# Editing a minibinder against a DUF4286 protein

The target is a DUF4286 domain-containing protein from Bacteroidales, and the sequence here may be just one domain of it.

Target sequence: MFIFAIEIAEKKNKKTPQMIVFNTTFHVDAALHEEFVDYMLEVFIPIATRSGLLTSPRLSRVFGEEGEEGYSYAMEFTAADLATLEQWNNEESNRVVTPLLEKFREKVAGFSTVMQTISY

Starting binder: LAKPGQTPYETLQLYRPNLMRIYLEALRLVMESDSPKEKKYLKRKYRKEFEESLKEFKKWLKENPGLMSDKELKQYTKPMEKFFKN

The two are predicted to dock like this:
């Protein structure tokens, strides 16, 4: 039996202005990576930010494991808070994710990370 | 959660955003709470909802092969599962 080390958050989370970073890392087949980048810049980003709920788009190439076929890209957005990201997820995400998956099918795979900025 | 007449990709985008919704809602409520007992209750409640939604999604994916692999699903849910295990 293995016991995971659990870090208990004992501090109260006091409200301070914080931004949320929503990142999705995509792995894309090498044959399609240029088409993927063009699509992200010309179609995905404009639609994803149209409502104003997500801002500050940044598309980055991720250097990853050697010998891995294909390319990895990080698509970052900023939301004002978790409630705003939740709203975007509920009301807008299908508008961008469904067409992306239909266009690239299993040639693109992605996972998302939700992060909170540290003010200083 | 699947509805008659939807394409496989439309149905996929009912399940994936729903898992994210459950996670984001739980994360927000836990972060907003001042009570360790309430945080524990919220995590347990939303973990149950998350696991039920994930079970239904896995069943649907087995019936609709080629849309999302087990590896892709595990990668997608990993941060959510880690949150709910704590």
């Amino acid at each position: 039996m293995f016991i995971f080390a659990i870090e208990i958050a004992e501090k109260k989370n006091k409200k301070t202005p914080q931004m949320i970073v929503f990142n999705t890392t995509f792995h894309v087949d090498a044959a399609l990576h240029e088409e993927f980048v063009d699509y992200m810049l010309e179609v995905f980003i404009p639609i994803a930010t149209r409502s104003g709920l997500l801002t500050s788009p940044r598309l980055s190439r991720v250097f990853g494991e050697e010998g891995e076929e294909g390319y990895s890209y990080a698509m970052e957005f900023t939301a004002a808070d978790l409630a705003t990201l939740e709203q975007w997820n509920n009301e807008e995400s299908n508008r961008v994710v469904t067409p992306l998956l239909e266009k690239f099918r299993e040639k693109v795979a992605g996972f998302s990370t939700v992060m909170q900025t540290i003010s200083y | 959660l699947a509805k008659p007449g939807q394409t496989p990709y439309e149905t996929l985008q009912l399940y994936r955003p729903n898992l994210m919704r459950i996670y984001l809602e739980a994360l927000r409520l836990v972060m907003e709470s001042d009570s360790p007992k309430e945080k524990k209750y919220l995590k347990r409640k939303y973990r149950k909802e998350f696991e039920e939604s994930l079970k239904e999604f896995k069943k649907w994916l087995k019936e609709n092969p080629g849309l999302m692999s087990d590896k892709e699903l595990k990668q997608y849910t990993k941060p959510m599962e880690k949150f709910f295990k704590n």

All structures and outcomes below are computed predictions, and none was measured in an experiment.

1. Lys85Val performed about the same as the starting design in silico. Neither side chain made lasting contact with the target from this spot in the binder's third helix, so the interface had little to gain or lose. The starting design remained the current lead.

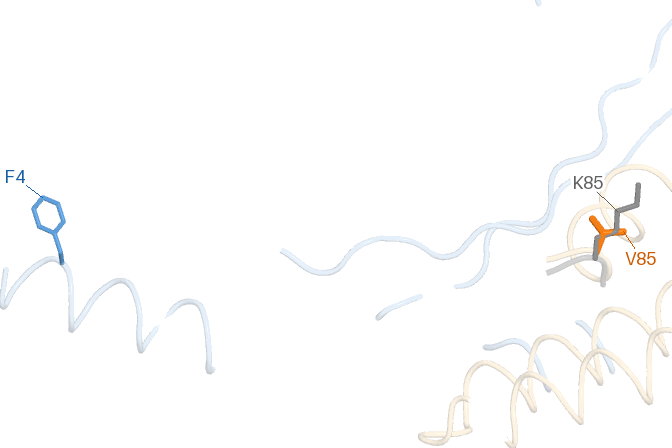
Lys85Val with target Phe4, with the old side chain in gray, the new one in orange and target residues in blue, as in every close-up. Throughout, dashed lines are the polar contacts of just the one model drawn; some don't hold up in repeat predictions, and the text doesn't count them.

2. Leu24Ala underperformed the current lead by a wide margin in silico. From the binder's first helix, Leu24 had nestled against the target's Leu85, Glu86, Asn89 and Val114, spanning a helix and a strand. With alanine, the binder could not be placed reliably. A lone methyl group probably left too much of this partly greasy site unfilled, and leucine was kept.

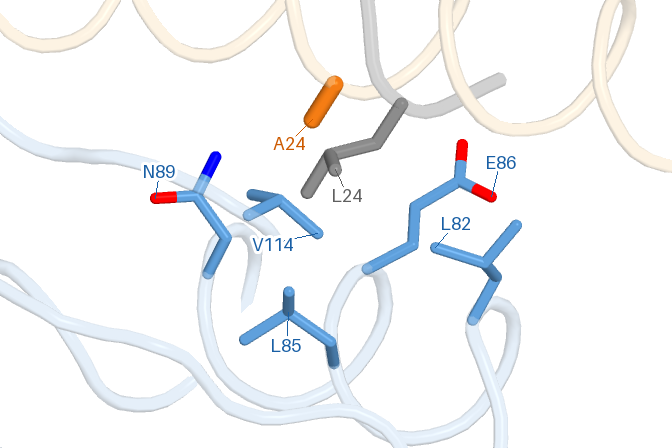
Leu24Ala with target Leu82, Leu85, Glu86, Asn89 and Val114.

3. Glu25Lys and Glu72Ser together outperformed the current lead in silico. The binder's Glu25, in the first helix, had sat close to the target's Glu86, pairing like charges. Lysine only grazed Glu86 but removed that apparent repulsion. In the third helix, position 72 just brushed target Ala109 both before and after. Charge relief is a plausible explanation, though neither edit was tested alone. Both were carried forward.

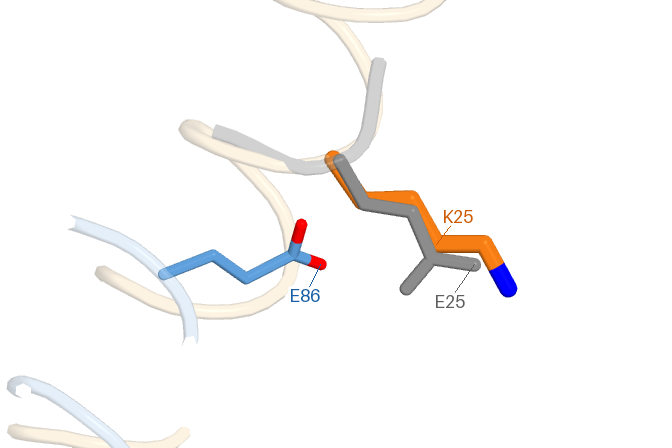
Glu25Lys with target Glu86.

4. Tyr9Lys left performance essentially unchanged in silico. The binder's tyrosine, in the first helix, had rested against target Leu101, Glu102 and Arg105. Lysine instead touched Thr98 and formed a salt bridge with Glu102. Nearby, binder Gln13 moved its hydrogen bond from target Asn94 to Thr98, and binder Arg16 took over its contact with Val97. The new charge pair may have offset the loss of the ring's broad surface. Tyrosine stayed.

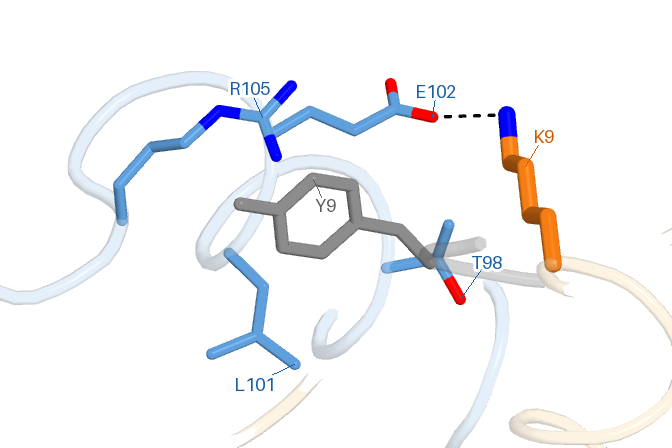
Tyr9Lys with target Thr98, Leu101, Glu102 and Arg105.

5. With Arg28Phe, the variant badly underperformed in silico. Arginine had done double duty from the binder's first helix, lying against target Leu82 and Ala83 while its charged tip formed a salt bridge with Glu86. Phenylalanine kept only the Leu82 contact. An uncharged ring was apparently a poor substitute where greasy and acidic residues sit side by side, and the edit was dropped.

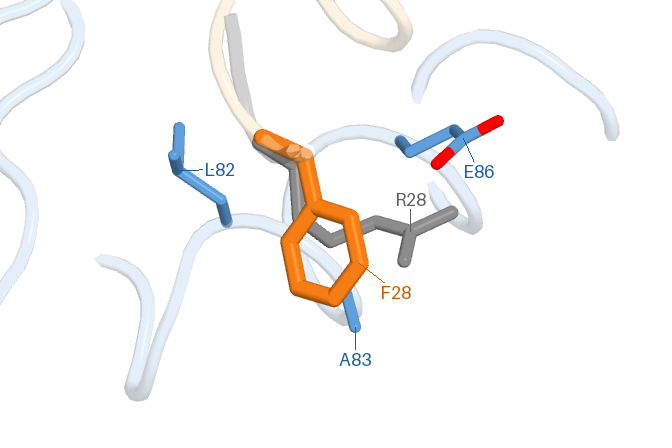
Arg28Phe with target Leu82, Ala83 and Glu86.

6. Gln13Leu, combined with Ser72Glu, underperformed the current lead in silico. Binder Gln13 had hydrogen-bonded to target Asn94 through both side chain and backbone, and had touched Val97, Thr98 and Leu101. Leucine retained only Val97 and Thr98. The restored Glu72 leaned against target Ala109, and binder Gln75 picked up Phe111. Losing glutamine's polar contacts may have hurt, but the effects of the two edits could not be separated. Neither was kept.

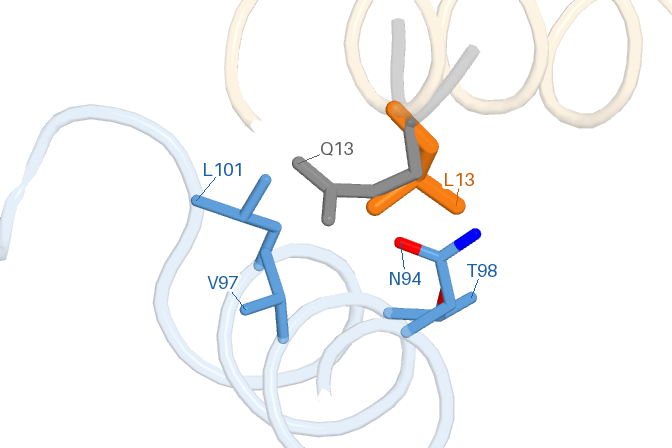
Gln13Leu with target Asn94, Val97, Thr98 and Leu101.

7. Tyr76Leu underperformed in silico. In the binder's third helix, both residues only skimmed target Gly110. Elsewhere, a hydrogen bond from binder Gln13 to target Asn94 gave way to simple contact, but that had also happened in variant 4 at no evident cost. The contacts did not explain the decline, though the ring may have helped support the binder's own fold. Tyrosine was retained.

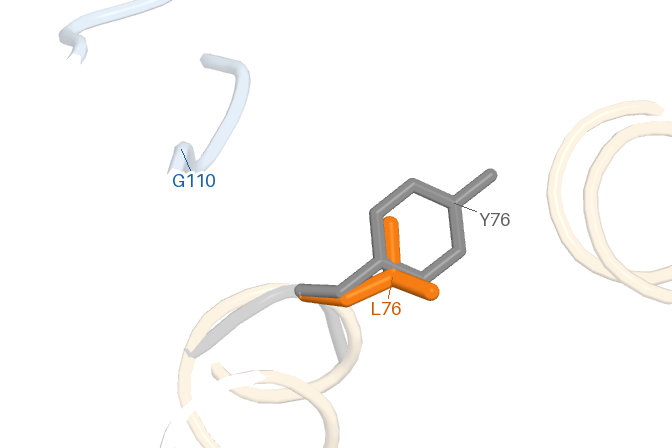
Tyr76Leu with target Gly110.

8. Met20Thr fell far short in silico, underperforming the current lead. Both side chains touched target Asn89 from the binder's first helix, while binder Gln13 shifted its hydrogen bond from target Asn94 to Thr98 and lost Val97. Those small changes hardly accounted for so large a drop. Threonine is shorter, more polar and less comfortable in a helix, so it may have filled the space poorly or unsettled the helix. Methionine stayed.

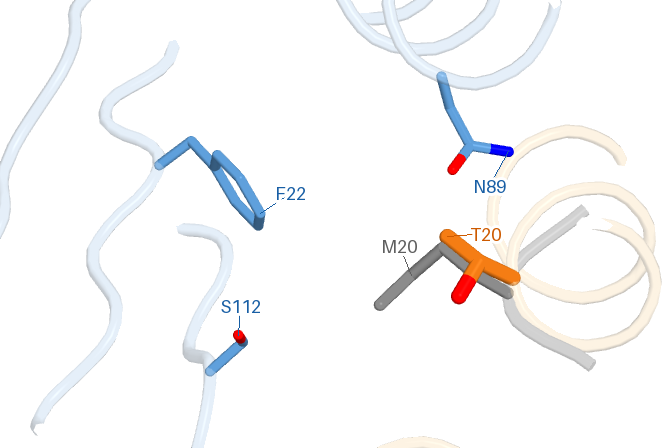
Met20Thr with target Phe22, Asn89 and Ser112.

9. Pro79Gln outperformed the current lead in silico. Proline, in the binder's third helix, had made only glancing contact with target Ser112. Glutamine reached along that strand to Thr113 and Val114 and hydrogen-bonded to the backbone of Val114. Binder Tyr23 also gained contact with Val114, and binder Gln75 with Phe111. An amide suits exposed backbone on a strand, but removing a proline from the helix could also have helped. This variant became the current lead.

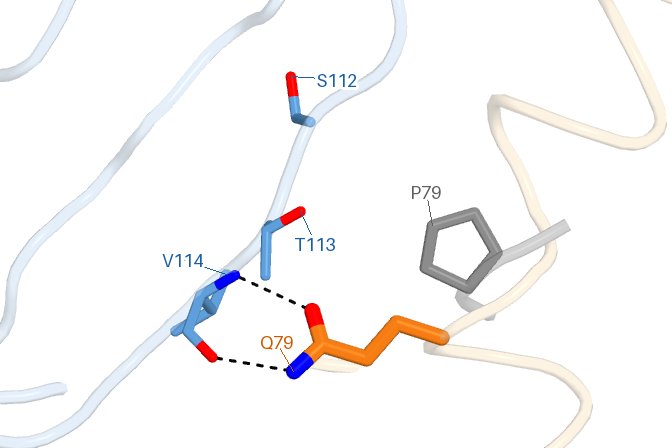
Pro79Gln with target Ser112, Thr113 and Val114.

10. Leu24Lys underperformed severely in silico. The binder's leucine had been seated against target Leu85, Glu86 and Val114, and with lysine no dependable binding arrangement emerged. Although Glu86 offered an opposite charge, pushing a charged group toward Leu85 and Val114 probably cost more than any pairing could repay. The edit was discarded.

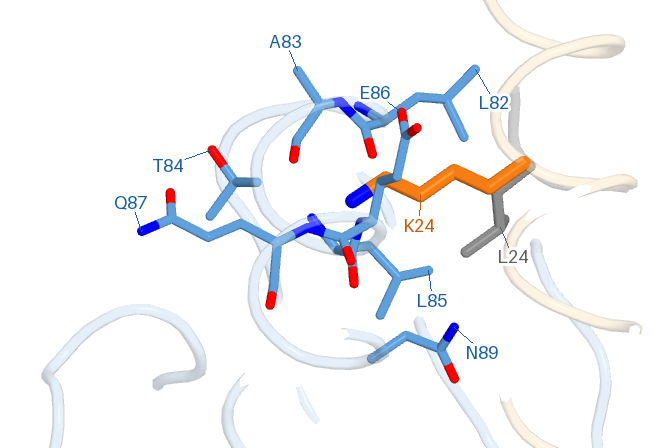
Leu24Lys, laid onto the earlier design's pose, with target residues Leu82 through Gln87 and Asn89.

11. Leu24Trp also underperformed by a large margin in silico. Leucine's contacts with target Leu85, Glu86 and Val114 again gave way to an uncertain placement of the binder. Tryptophan is hydrophobic, but its rigid double ring was presumably too bulky. With smaller, charged and larger replacements all faring poorly, the site appeared to select for size as well as greasiness. Leu24 stayed.

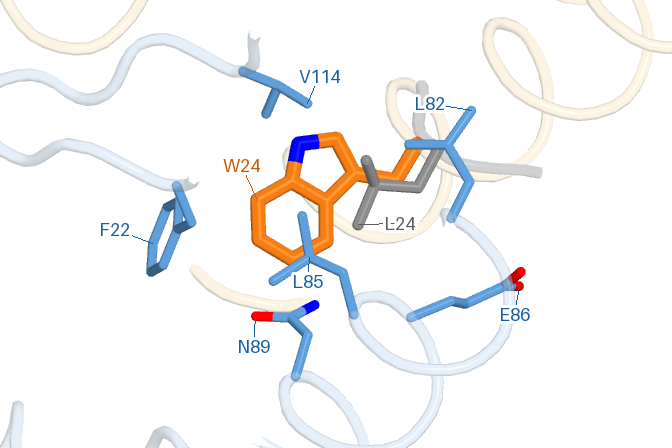
Leu24Trp with target Phe22, Leu82, Leu85, Glu86, Asn89 and Val114.

12. Pro17Ala strongly outperformed the current lead in silico. The backbone hydrogen bond from binder position 17 to target Asn89 survived, and the changes appeared earlier in the first helix. Binder Tyr9 gained a hydrogen bond to target Arg105, binder Glu10 met Thr98, and binder Leu12 met Leu101. Meanwhile, binder Gln13 lost its hydrogen bonds to Asn94 and its contact with Leu101. Proline tends to kink helices and alanine favors them, so a more regular helix may have settled better along the target. The edit was carried forward.

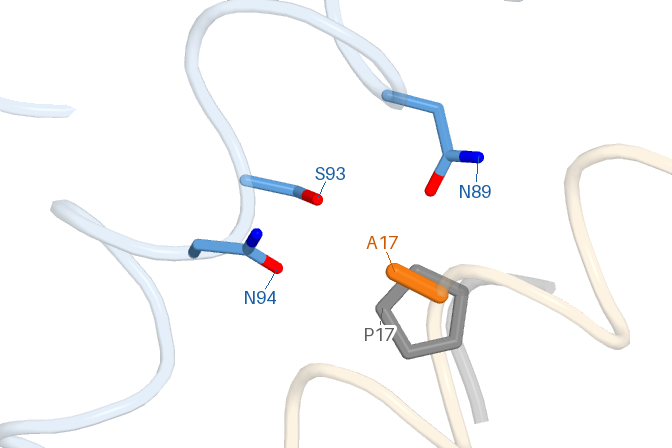
Pro17Ala with target Asn89, Ser93 and Asn94.

13. Gln79Ser roughly matched the current lead in silico. Serine gave up glutamine's contact with target Thr113 and its hydrogen bond to the Val114 backbone, and only brushed Ser112. Binder Leu27 replaced Tyr23 against Val114, and binder Gln75 gained contact with Phe111. The hydrogen bond therefore looked dispensable, suggesting that the earlier gain here owed more to removing proline. Glutamine was kept.

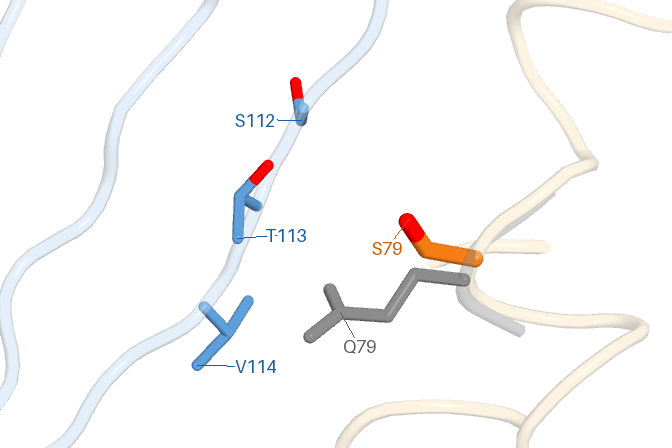
Gln79Ser with target Ser112, Thr113 and Val114.

14. Arg21Ala made no appreciable difference in silico. In the current lead, this arginine in the binder's first helix only grazed target Asn89 and Asn90, and alanine did the same. Unlike Arg28, it formed no salt bridge with the target, which may explain why it was expendable. The current lead was unchanged.

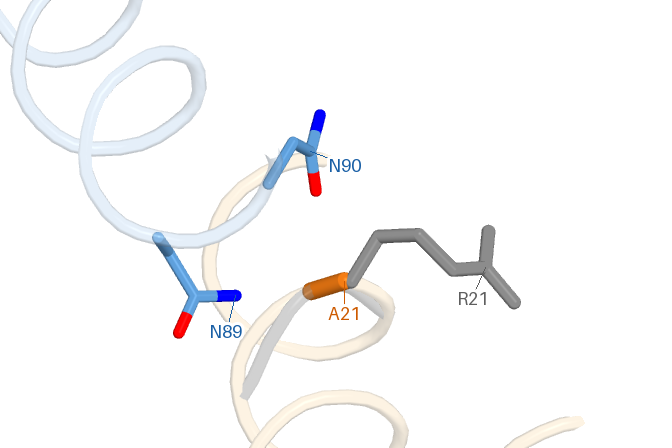
Arg21Ala with target Asn89 and Asn90.

15. Gln13Phe underperformed the current lead in silico. The binder's glutamine had lain against target Asn94, Val97 and Thr98. Phenylalanine kept Asn94 and Val97 but traded Thr98 for Ser93. Glutamine had already lost its hydrogen bonds to Asn94, so breaking them was not the cause. A flexible polar side chain probably suited this largely polar patch better than a greasy one, consistent with the Gln13Leu variant. Glutamine stayed.

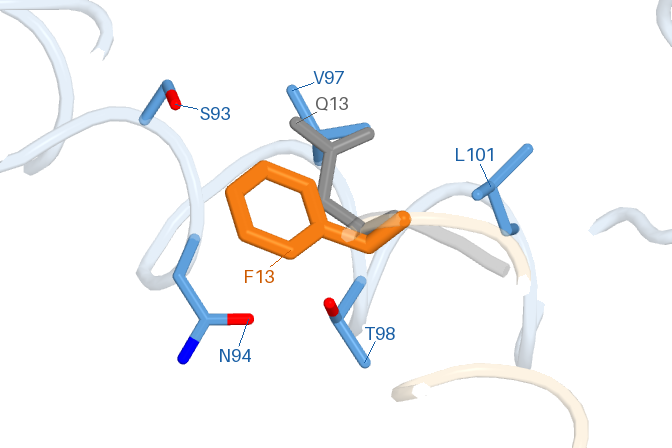
Gln13Phe with target Ser93, Asn94, Val97, Thr98 and Leu101.

16. Leu14Val came out about level with the current lead in silico. Leucine had rested against target Asn94 from the binder's first helix, and the shorter valine scarcely reached it. That contact between a greasy side chain and a polar one apparently contributed little, and the edit was not adopted.

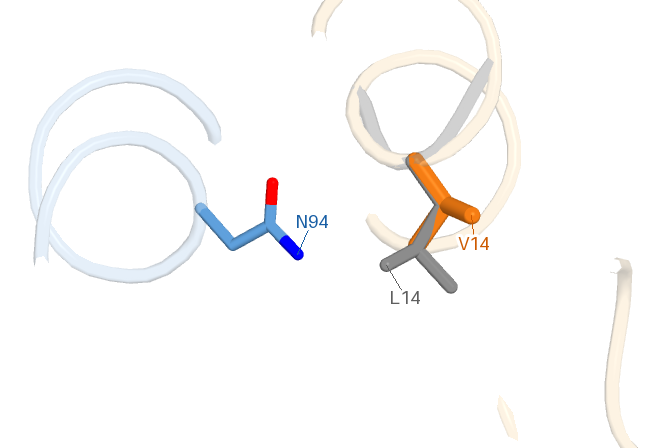
Leu14Val with target Asn94.

The best design overall was variant 12, carrying Pro17Ala, Glu25Lys, Glu72Ser and Pro79Gln. It far outperformed the starting design in silico, and its interface was predicted with confidence.

Final binder: LAKPGQTPYETLQLYRANLMRIYLKALRLVMESDSPKEKKYLKRKYRKEFEESLKEFKKWLKENPGLMSDKSLKQYTKQMEKFFKN

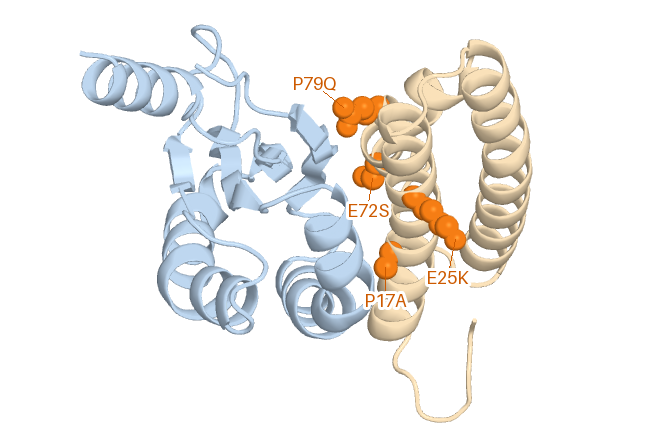
The whole final complex, with the target in pale blue, the binder in pale orange and the side chains that differ from the start as orange spheres.

For this target, the predictions favor a binder whose first helix lies along the target surface from Leu82 to Arg105. The most sensitive binder positions were 20, 24 and 28. They favor methionine against target Asn89, a medium-sized hydrophobic leucine against Leu85 and Val114, and an arginine that covers Leu82 and Ala83 while pairing with Glu86. Polar glutamine is preferred at binder position 13, and tyrosine over leucine at 76. Positions 9, 14, 21 and 85 tolerated the replacements tried, and 79 accepted either glutamine or serine.

The predictions argue against proline at binder positions 17 and 79, threonine at 20, a tiny, bulky or charged residue at 24, and an uncharged ring at 28. More tentatively, they disfavor greasy side chains at 13 and an acidic residue at 25, beside the target's Glu86.